The starting design is a nanobody that rests all three of its CDR loops on a DNA/RNA helicase domain-containing protein from Bacillales, covering a helix, a short strand and the loops beside them.

Target sequence: MEETGNFNGWDKQAFEFKVLDTPQEVYVKVKEKNDEGYNARMLAGYAWDWTSQKQGNGNGEINDVKIPEHHFSMPWNARSLSTTWAIKADGINQIGCVHTSQGLEFDYVGIIIGNDLTYDNASGYLYADYSEYKDKMGKRGLKNDNEQLTELVKNVYKTLLSRGMKGCYVYCRDKKLEAYLKERLALVSGS

Starting nanobody: EVQLQESGGGLVQAGGSLRLSCAASGRTGRIWSEGWFRQAPGKEREFVAEINTYLGTTYYADSVKGRFTISRDNAKNTVYLQMNSLKPEDTAVYYCAALDYGRRTFDYWGQGTQVTVSS

Here is the predicted structure of the unmutated complex.
């Protein structure tokens, strides 16, 4: 069957995926999209404790997600309703996790990958770091099972990456992982 | 580029107050944070205070906590350092500095303003 020849019948809006060199650049990209009227938020995996929830009301006053080598620090979002964080103007300045972003979709997401996930150049595999993964309940029983821990951590980031319908901006704290992702992106883009 | 200009330095007696200003011009939209550093004669330049341009979060050296307050007027692209309960040990040249969001270190510096605290 022939198409009618005039149909440009698929969405030409390209998915934007970028690996950026600083966490600030990820924030600035997400904020630009948010200011343009897109639904855009910052996300991170469980590479940082949620100290603000343990020490207070969790209103975003404690900057739990910290990358000191870049002068970057942001609070986790409040334990309030996740839809409140997703639509409030101030929500751009709070970081969500896989739990608090469950069931949500965004136009763009900025994702901060901590030292819980790295790339091992020698083996060619991704590798999770038990001591850097801060979800104590989620890692229970996995101290001596790095294969299962690695799959858990990979699935967290796969879930976070799936939240961006139009694009994702990623910062990797581990430089080996950063290089790996940039190489994979170059192969996919046909560069 | 970003240009930084300090003002408000001077001579003050111990226990007094001064307010420093740092006006930023040029490509100020790239500034992630701004800070104050100081250098006393014969000493290394040291951190005093920092404010994040986007989040408003502030940080202070232990030696100035409770006495100094950093703030920002976004409309004027100006950062202030309110210095109260000044001590002779606060005598130094005070520098304003800015961090570009694509960089890891403070790359933009003002010329400095002298603060002298007499006993």
């Amino acid at each position: 069957m022939e198409e009618t020849g005039n149909f440009n019948g698929w969405d030409k809006q390209a998915f934007e995926f970028k690996v950026l060199d600083t966490p600030q650049e990820v924030y600035v990209k997400v904020k630009e999209k948010n200011d343009e009227g897109y639904n855009a938020r910052m996300l991170a995996g469980y590479a940082w404790d949620w100290t603000s929830q343990k020490q207070g009301n969790g209103n975003g006053e404690i900057n739990d997600v910290k990358i000191p080598e870049h002068h970057f620090s942001m609070p986790w979002n409040a334990r309030s309703l996740s839809t409140t964080w997703a639509i409030k103007a101030d929500g751009i300045n709070q970081i969500g996790c896989v739990h608090t972003s469950q069931g949500l979709e965004f136009d763009y997401v900025g994702i901060i990958i901590g030292n819980d996930l790295t790339y091992d150049n020698a083996s060619g595999y991704l590798y999770a770091d038990y001591s850097e993964y801060k979800d104590k309940m989620g890692k229970r029983g996995l101290k001596n099972d790095n294969e299962q821990l690695t799959e858990l951590v990979k699935n967290v980031y796969k879930t976070l990456l799936s939240r961006g319908m139009k694009g994702c901006y990623v910062y990797c704290r581990d430089k080996k992982l950063e290089a790996y992702l940039k190489e994979r992106l170059a192969l996919v883009s046909g560069s | 580029e970003v240009q930084l200009q300090e003002s408000g330095g001077g001579l003050v007696q111990a226990g007094g107050s001064l307010r420093l200003s740092c006006a930023a011009s040029g490509r100020t939209g790239r500034i992630w944070s701004e800070g104050w550093f100081r250098q006393a004669p014969g000493k290394e330049r040291e951190f005093v205070a920092e404010i994040n341009t986007y989040l408003g979060t502030t940080y202070y050296a232990d030696s100035v906590k409770g006495r100094f307050t950093i703030s920002r007027d976004n409309a004027k692209n100006t950062v202030y350092l309110q210095m109260n309960s000044l001590k002779p040990e606060d005598t130094a040249v005070y520098y304003c500095a800015a961090l570009d969001y694509g960089r890891r270190t403070f790359d933009y510096w003002g010329q400095g303003t002298q603060v002298t605290v007499s006993s």

All structures and effects on binding described here are predicted by a model, not measured in a laboratory. Residues are numbered sequentially along each chain, not by an antibody scheme.

In CDR1, Trp32 lies against the target's Gln24, Tyr27 and Phe72 and hydrogen-bonds to the backbone of His71. That histidine also forms a hydrogen bond with Glu50 of CDR2 and meets Leu99 and Phe106 of CDR3. The binder's Tyr54 and Tyr101 cover the helix, while Leu55 and Arg104 reach the target's Met74 and His70, respectively.

The first variant has serine in place of Glu50 and threonine in place of Tyr54, and it ranks lower than the start. The model cannot place it reliably. The shorter side chains probably fall short of the target's His71 and of Tyr27, Val28 and Lys31, where the tyrosine lay, but their effects cannot be separated.

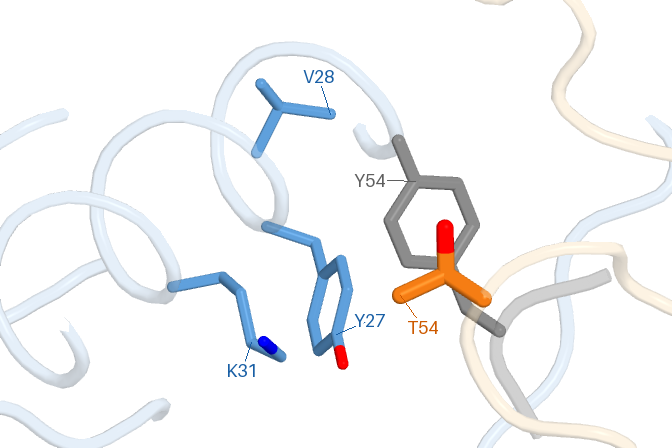
Threonine in place of Tyr54, with the old side chain gray, the new one orange, and target Tyr27, Val28 and Lys31 blue. Throughout, dashed lines are the polar contacts of just the one model drawn; only those that persist from model to model count as bonds in the text.

With isoleucine in place of Tyr101, leucine in place of Arg104 and tryptophan in place of Phe106, predicted affinity is lower than at the start. These substitutions alter CDR3 where it meets the target's helix, His70 and His71. No dependable pose emerges to show which is responsible.

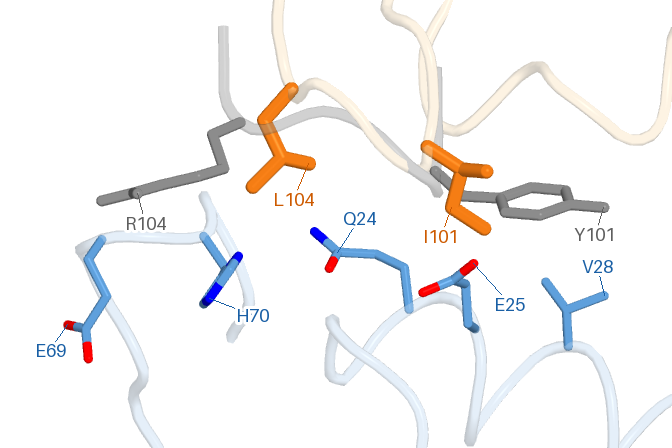
Isoleucine in place of Tyr101 and leucine in place of Arg104, near target Gln24, Glu25, Val28 and His70.

Tryptophan in place of Leu55 is predicted to diminish binding relative to the start. The leucine fits against the target's Met74 and Asn93, whereas the variant finds no settled position, perhaps because an indole is too bulky there.

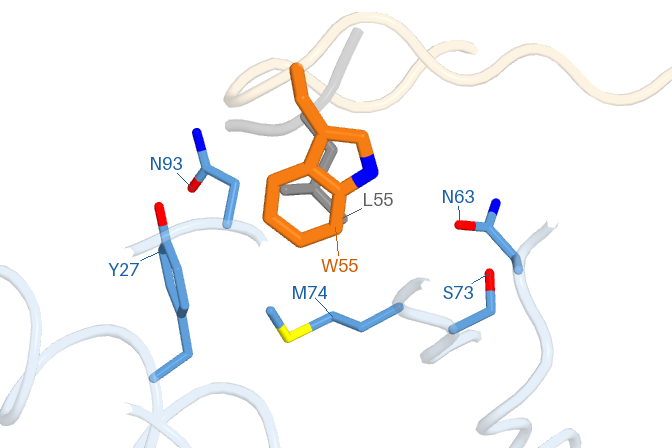
Tryptophan in place of Leu55, near target Tyr27, Met74 and Asn93.

A variant with asparagine in place of Trp32 and histidine in place of Glu50 ranks far lower than the start, which remains the running best. Its placement is uncertain. It removes a broad aromatic surface and changes both hydrogen-bond partners of the target's His71, and either could account for the drop.

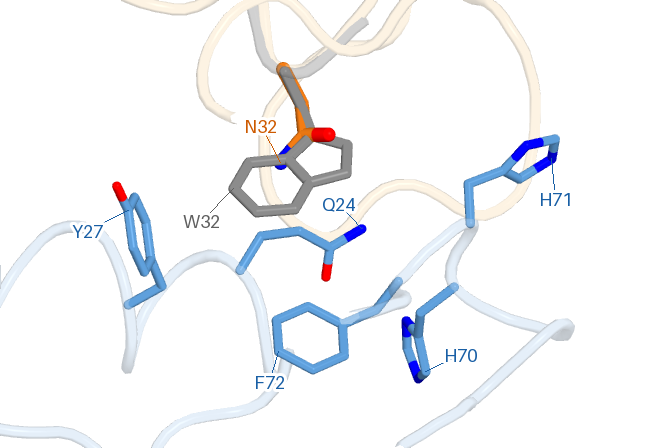
Asparagine in place of Trp32, overlaid on the earlier pose beside target Gln24, Tyr27, His71 and Phe72.

Glycine in place of Arg104 is predicted to boost binding and gives a new running best. The arginine lay against the target's His70, while glycine only grazes it and Thr22, Gln24 and Glu69. Elsewhere, the binder's Tyr59 gains a hydrogen bond to target Asn63, and Trp32 loses its bond to His71. A small residue may let CDR3 settle more easily than a long, charged one does.

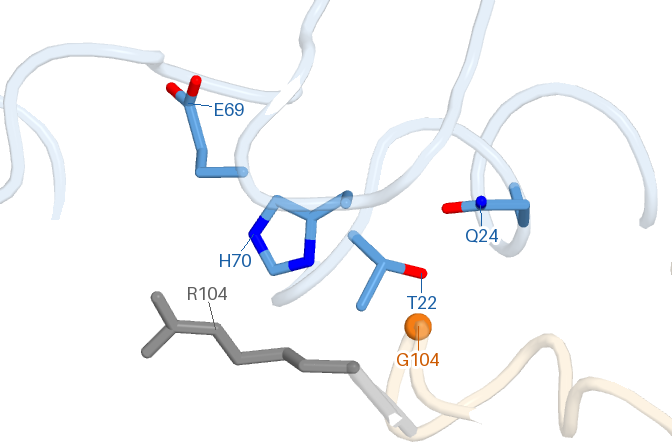
Glycine in place of Arg104, near target Thr22, Gln24, Glu69 and His70.

Leucine in place of Phe106 makes this design less likely to bind, by the model, and is not kept. The ring rests on the target's His71, but leucine makes no lasting contact, suggesting that the reach or flat face of phenylalanine matters.

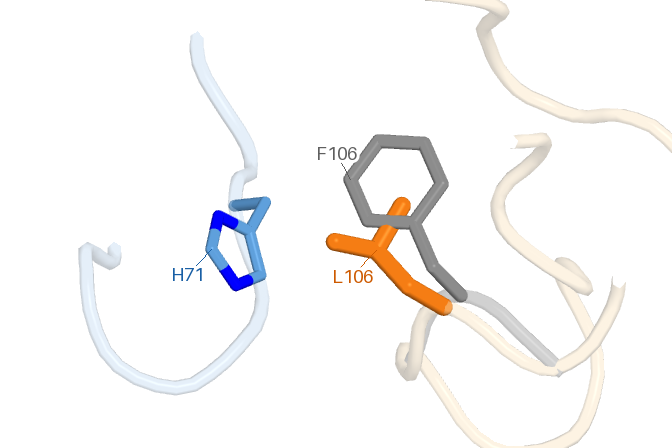
Leucine in place of Phe106, beside target His71.

With methionine in place of Leu55 and phenylalanine in place of Tyr101, predicted affinity is higher, and both join Gly104 in the running best. Methionine still meets the target's Met74 and Asn93. Phenylalanine still covers Gln24, Glu25 and Val28, and its backbone keeps a hydrogen bond to Thr22, so the tyrosine hydroxyl appears dispensable. The Gly104 backbone gains a bond to target His70, while Tyr59 loses one to Ser73. Neither substitution can be credited alone.

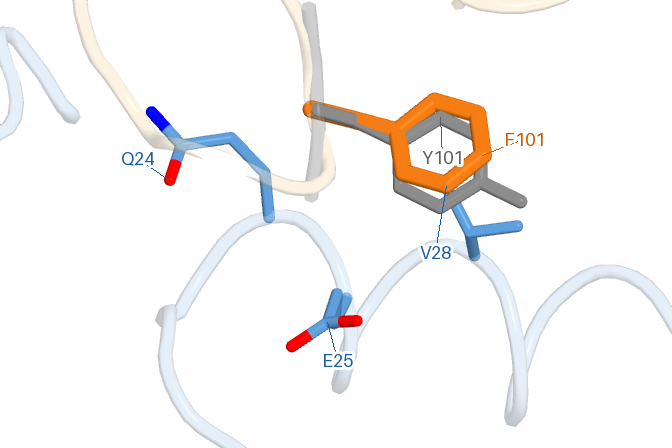
Phenylalanine in place of Tyr101, beside target Gln24, Glu25 and Val28.

The variant with glycine in place of Tyr54 is expected to be a much weaker binder than the running best. It lacks the ring that covered the target's Tyr27 and Val28 and has no reliable pose. Lost hydrophobic contact is a likely cause, possibly compounded by a more flexible CDR2.

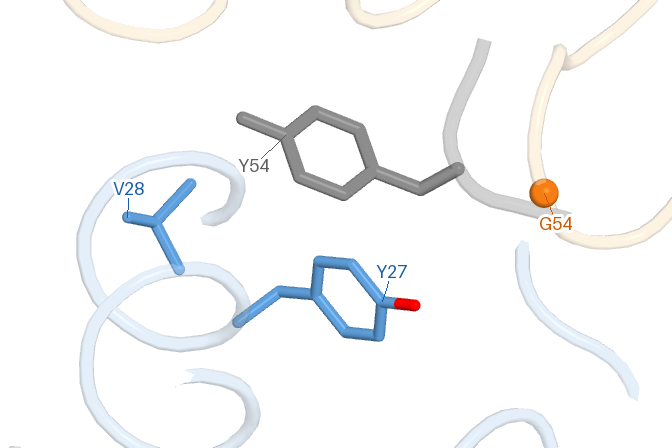
Glycine in place of Tyr54, beside target Tyr27 and Val28.

Isoleucine in place of Met55, glutamine in place of Thr57 and glutamine in place of Leu99 together rank far lower. The pose becomes uncertain. Thr57 had no stable contact to lose, but a branched side chain may fit poorly by the target's Met74, and a polar amide may be a poor replacement for leucine against Gln24 and His71.

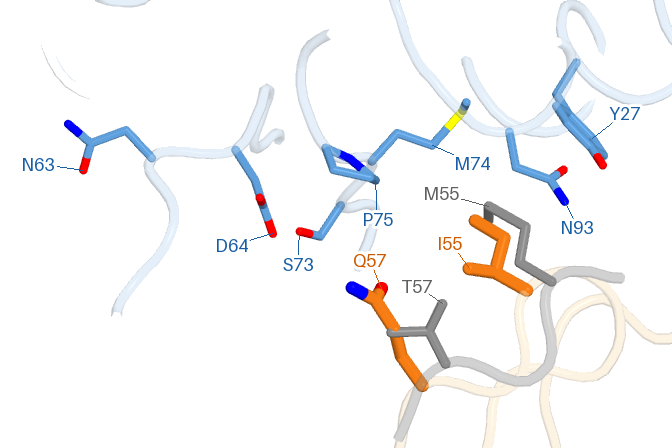
Isoleucine in place of Met55 and glutamine in place of Thr57, near target Ser73, Met74, Pro75 and Asn93.

Phenylalanine in place of Met55 is predicted to diminish binding sharply. The ring keeps contact with the target's Met74 and Asn93 and adds Tyr27, while Gly104 loses its bond to His70. These contacts hardly explain so large a drop, though a rigid ring may adapt less well than flexible methionine.

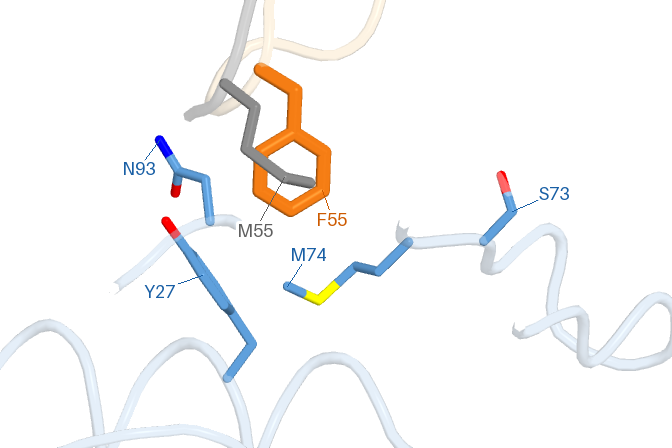
Phenylalanine in place of Met55, among target Tyr27, Ser73, Met74 and Asn93.

With arginine in place of both Leu99 and Gly104, the nanobody is far less likely to bind, by the model. It has no well-defined pose. One arginine brings charge to where leucine met the target's Gln24 and His71, and the other reverses the earlier favorable substitution beside His70, so both may contribute.

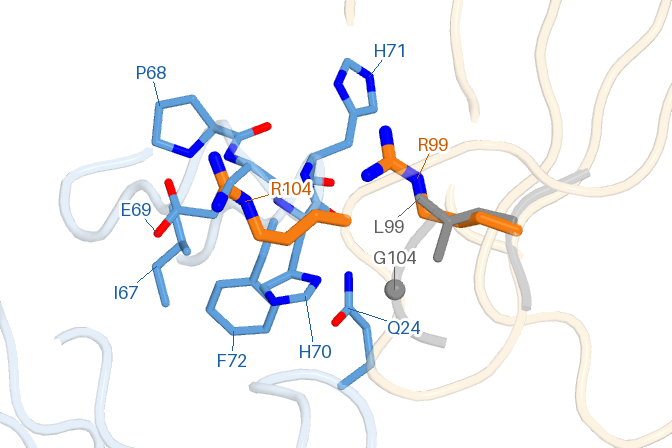
Arginine in place of Leu99 and Gly104, overlaid on the earlier pose near target Gln24, Glu69, His70 and His71.

Phenylalanine in place of Tyr54 with leucine in place of Met55 gives much lower predicted affinity, again leaving the running best unchanged. Both residues keep their target partners, and the ring also reaches Lys31, but Gly104 loses its bond to His70. The contacts do not reveal whether the missing hydroxyl or the missing methionine matters more.

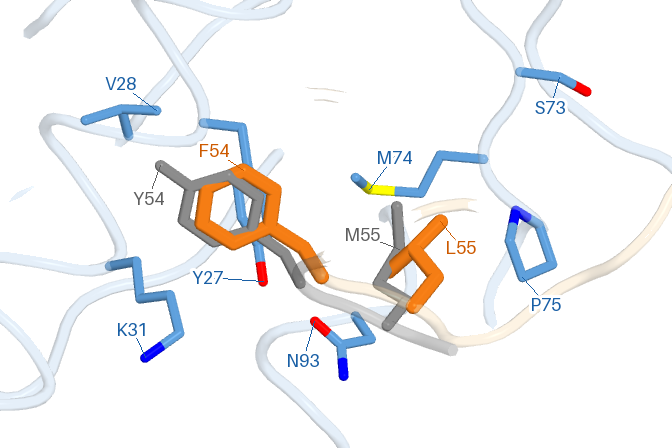
Phenylalanine in place of Tyr54 and leucine in place of Met55, near target Tyr27, Val28, Lys31, Met74 and Asn93.

Tyrosine in place of Thr57 ranks higher and is carried forward. Where threonine made no consistent contact, the longer side chain reaches the target's Gly58, Gly60 and Pro75. Glycines leave the backbone exposed and proline offers a nonpolar ring, so this patch plausibly suits an aromatic residue.

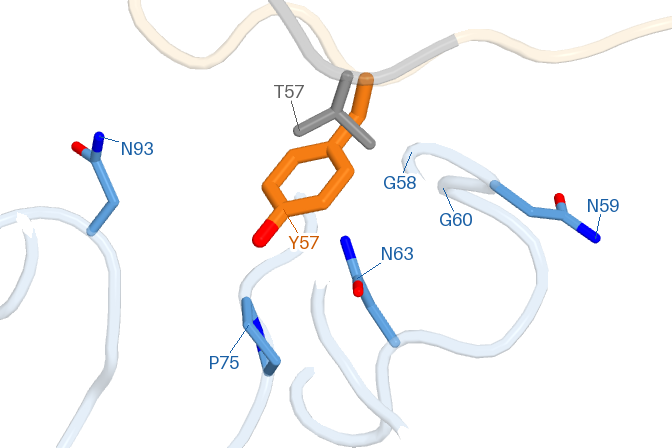
Tyrosine in place of Thr57, beside target Gly58, Gly60 and Pro75.

A variant with tryptophan in place of Tyr59, alanine in place of Gly102 and serine in place of Gly104 is expected to be a stronger binder and becomes the running best. In the preceding design, Tyr59 lies on the target's Gly60 and Glu61 and again hydrogen-bonds to Ser73. Tryptophan rests against all three without that bond. Alanine, like glycine, only brushes target Thr22 and Glu25. Serine contacts and hydrogen-bonds to His70, which Gly104 by now only skims. Trp32 also regains its bond to His71, and the Phe101 backbone gains one to Gln24. The share due to each substitution is unknown.

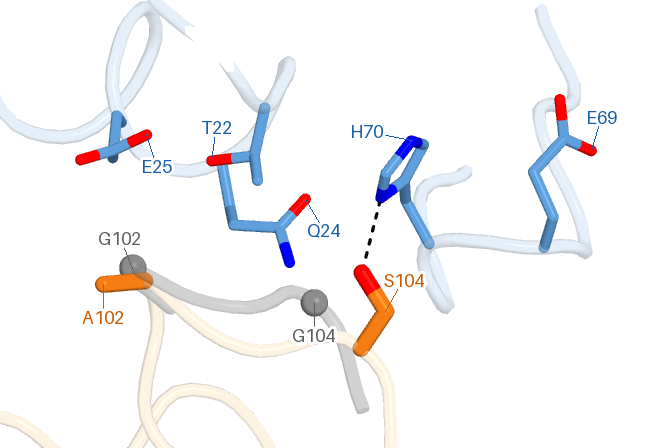
Serine in place of Gly104 and alanine in place of Gly102, near target Thr22, Glu25 and His70.

Phenylalanine in place of Tyr57 ranks far lower and is not kept. In the running best, the tyrosine lies on the target's Gly58, Ser73 and Pro75 and hydrogen-bonds to the backbone of Asn93. Phenylalanine makes only glancing contact with Asn63 and Ser73, and Phe101 loses its bond to Gln24. Since the side chains differ only by a hydroxyl, that group probably anchors the ring.

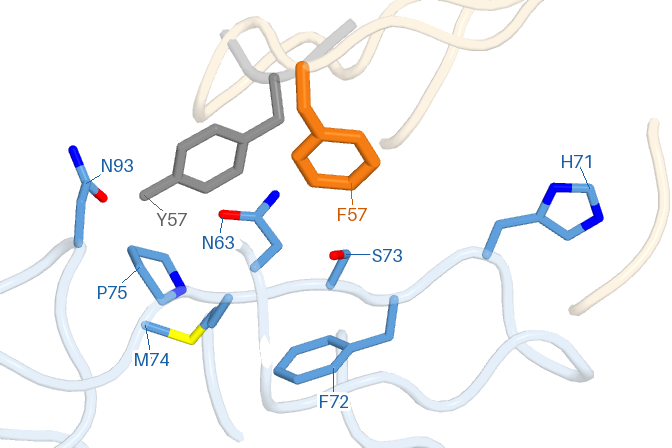
Phenylalanine in place of Tyr57, near target Asn63, Ser73, Pro75 and Asn93.

The best design overall carries Met55, Tyr57, Trp59, Phe101, Ala102 and Ser104. It ranks far higher than the start, and its interface is predicted with confidence.

Final nanobody: EVQLQESGGGLVQAGGSLRLSCAASGRTGRIWSEGWFRQAPGKEREFVAEINTYMGYTWYADSVKGRFTISRDNAKNTVYLQMNSLKPEDTAVYYCAALDFARSTFDYWGQGTQVTVSS

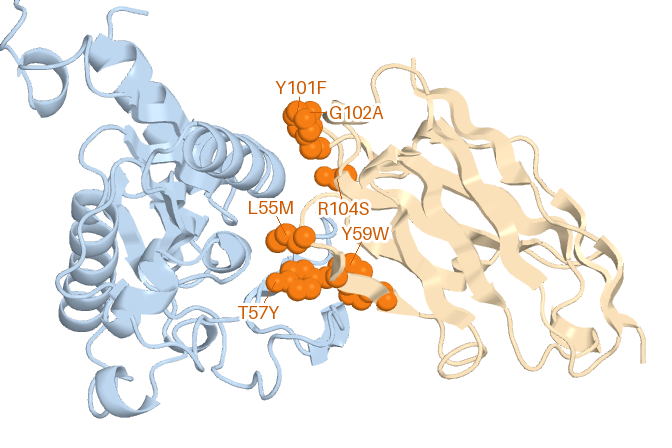
The final complex, with the target pale blue, the binder pale orange and side chains that differ from the start as orange spheres.

On this target, the predictions favor a binder that surrounds His71 with Trp32, Glu50, Leu99 and Phe106 and covers the helix with aromatic rings at positions 54 and 101. They favor flexible methionine at 55, tyrosine with its hydroxyl at 57, and a small residue at 104. In the final model, the binder's Thr58 backbone bonds to target Gly58 and Gly60, Trp59 lies alongside, and framework Lys65 forms a salt bridge with target Glu61. The clearest things to avoid are an aromatic residue at 55, glycine at 54, phenylalanine at 57, leucine at 106 and arginine at 104. Replacements at 32, 50 and 99 are also disfavored, though that evidence comes only from combined substitutions.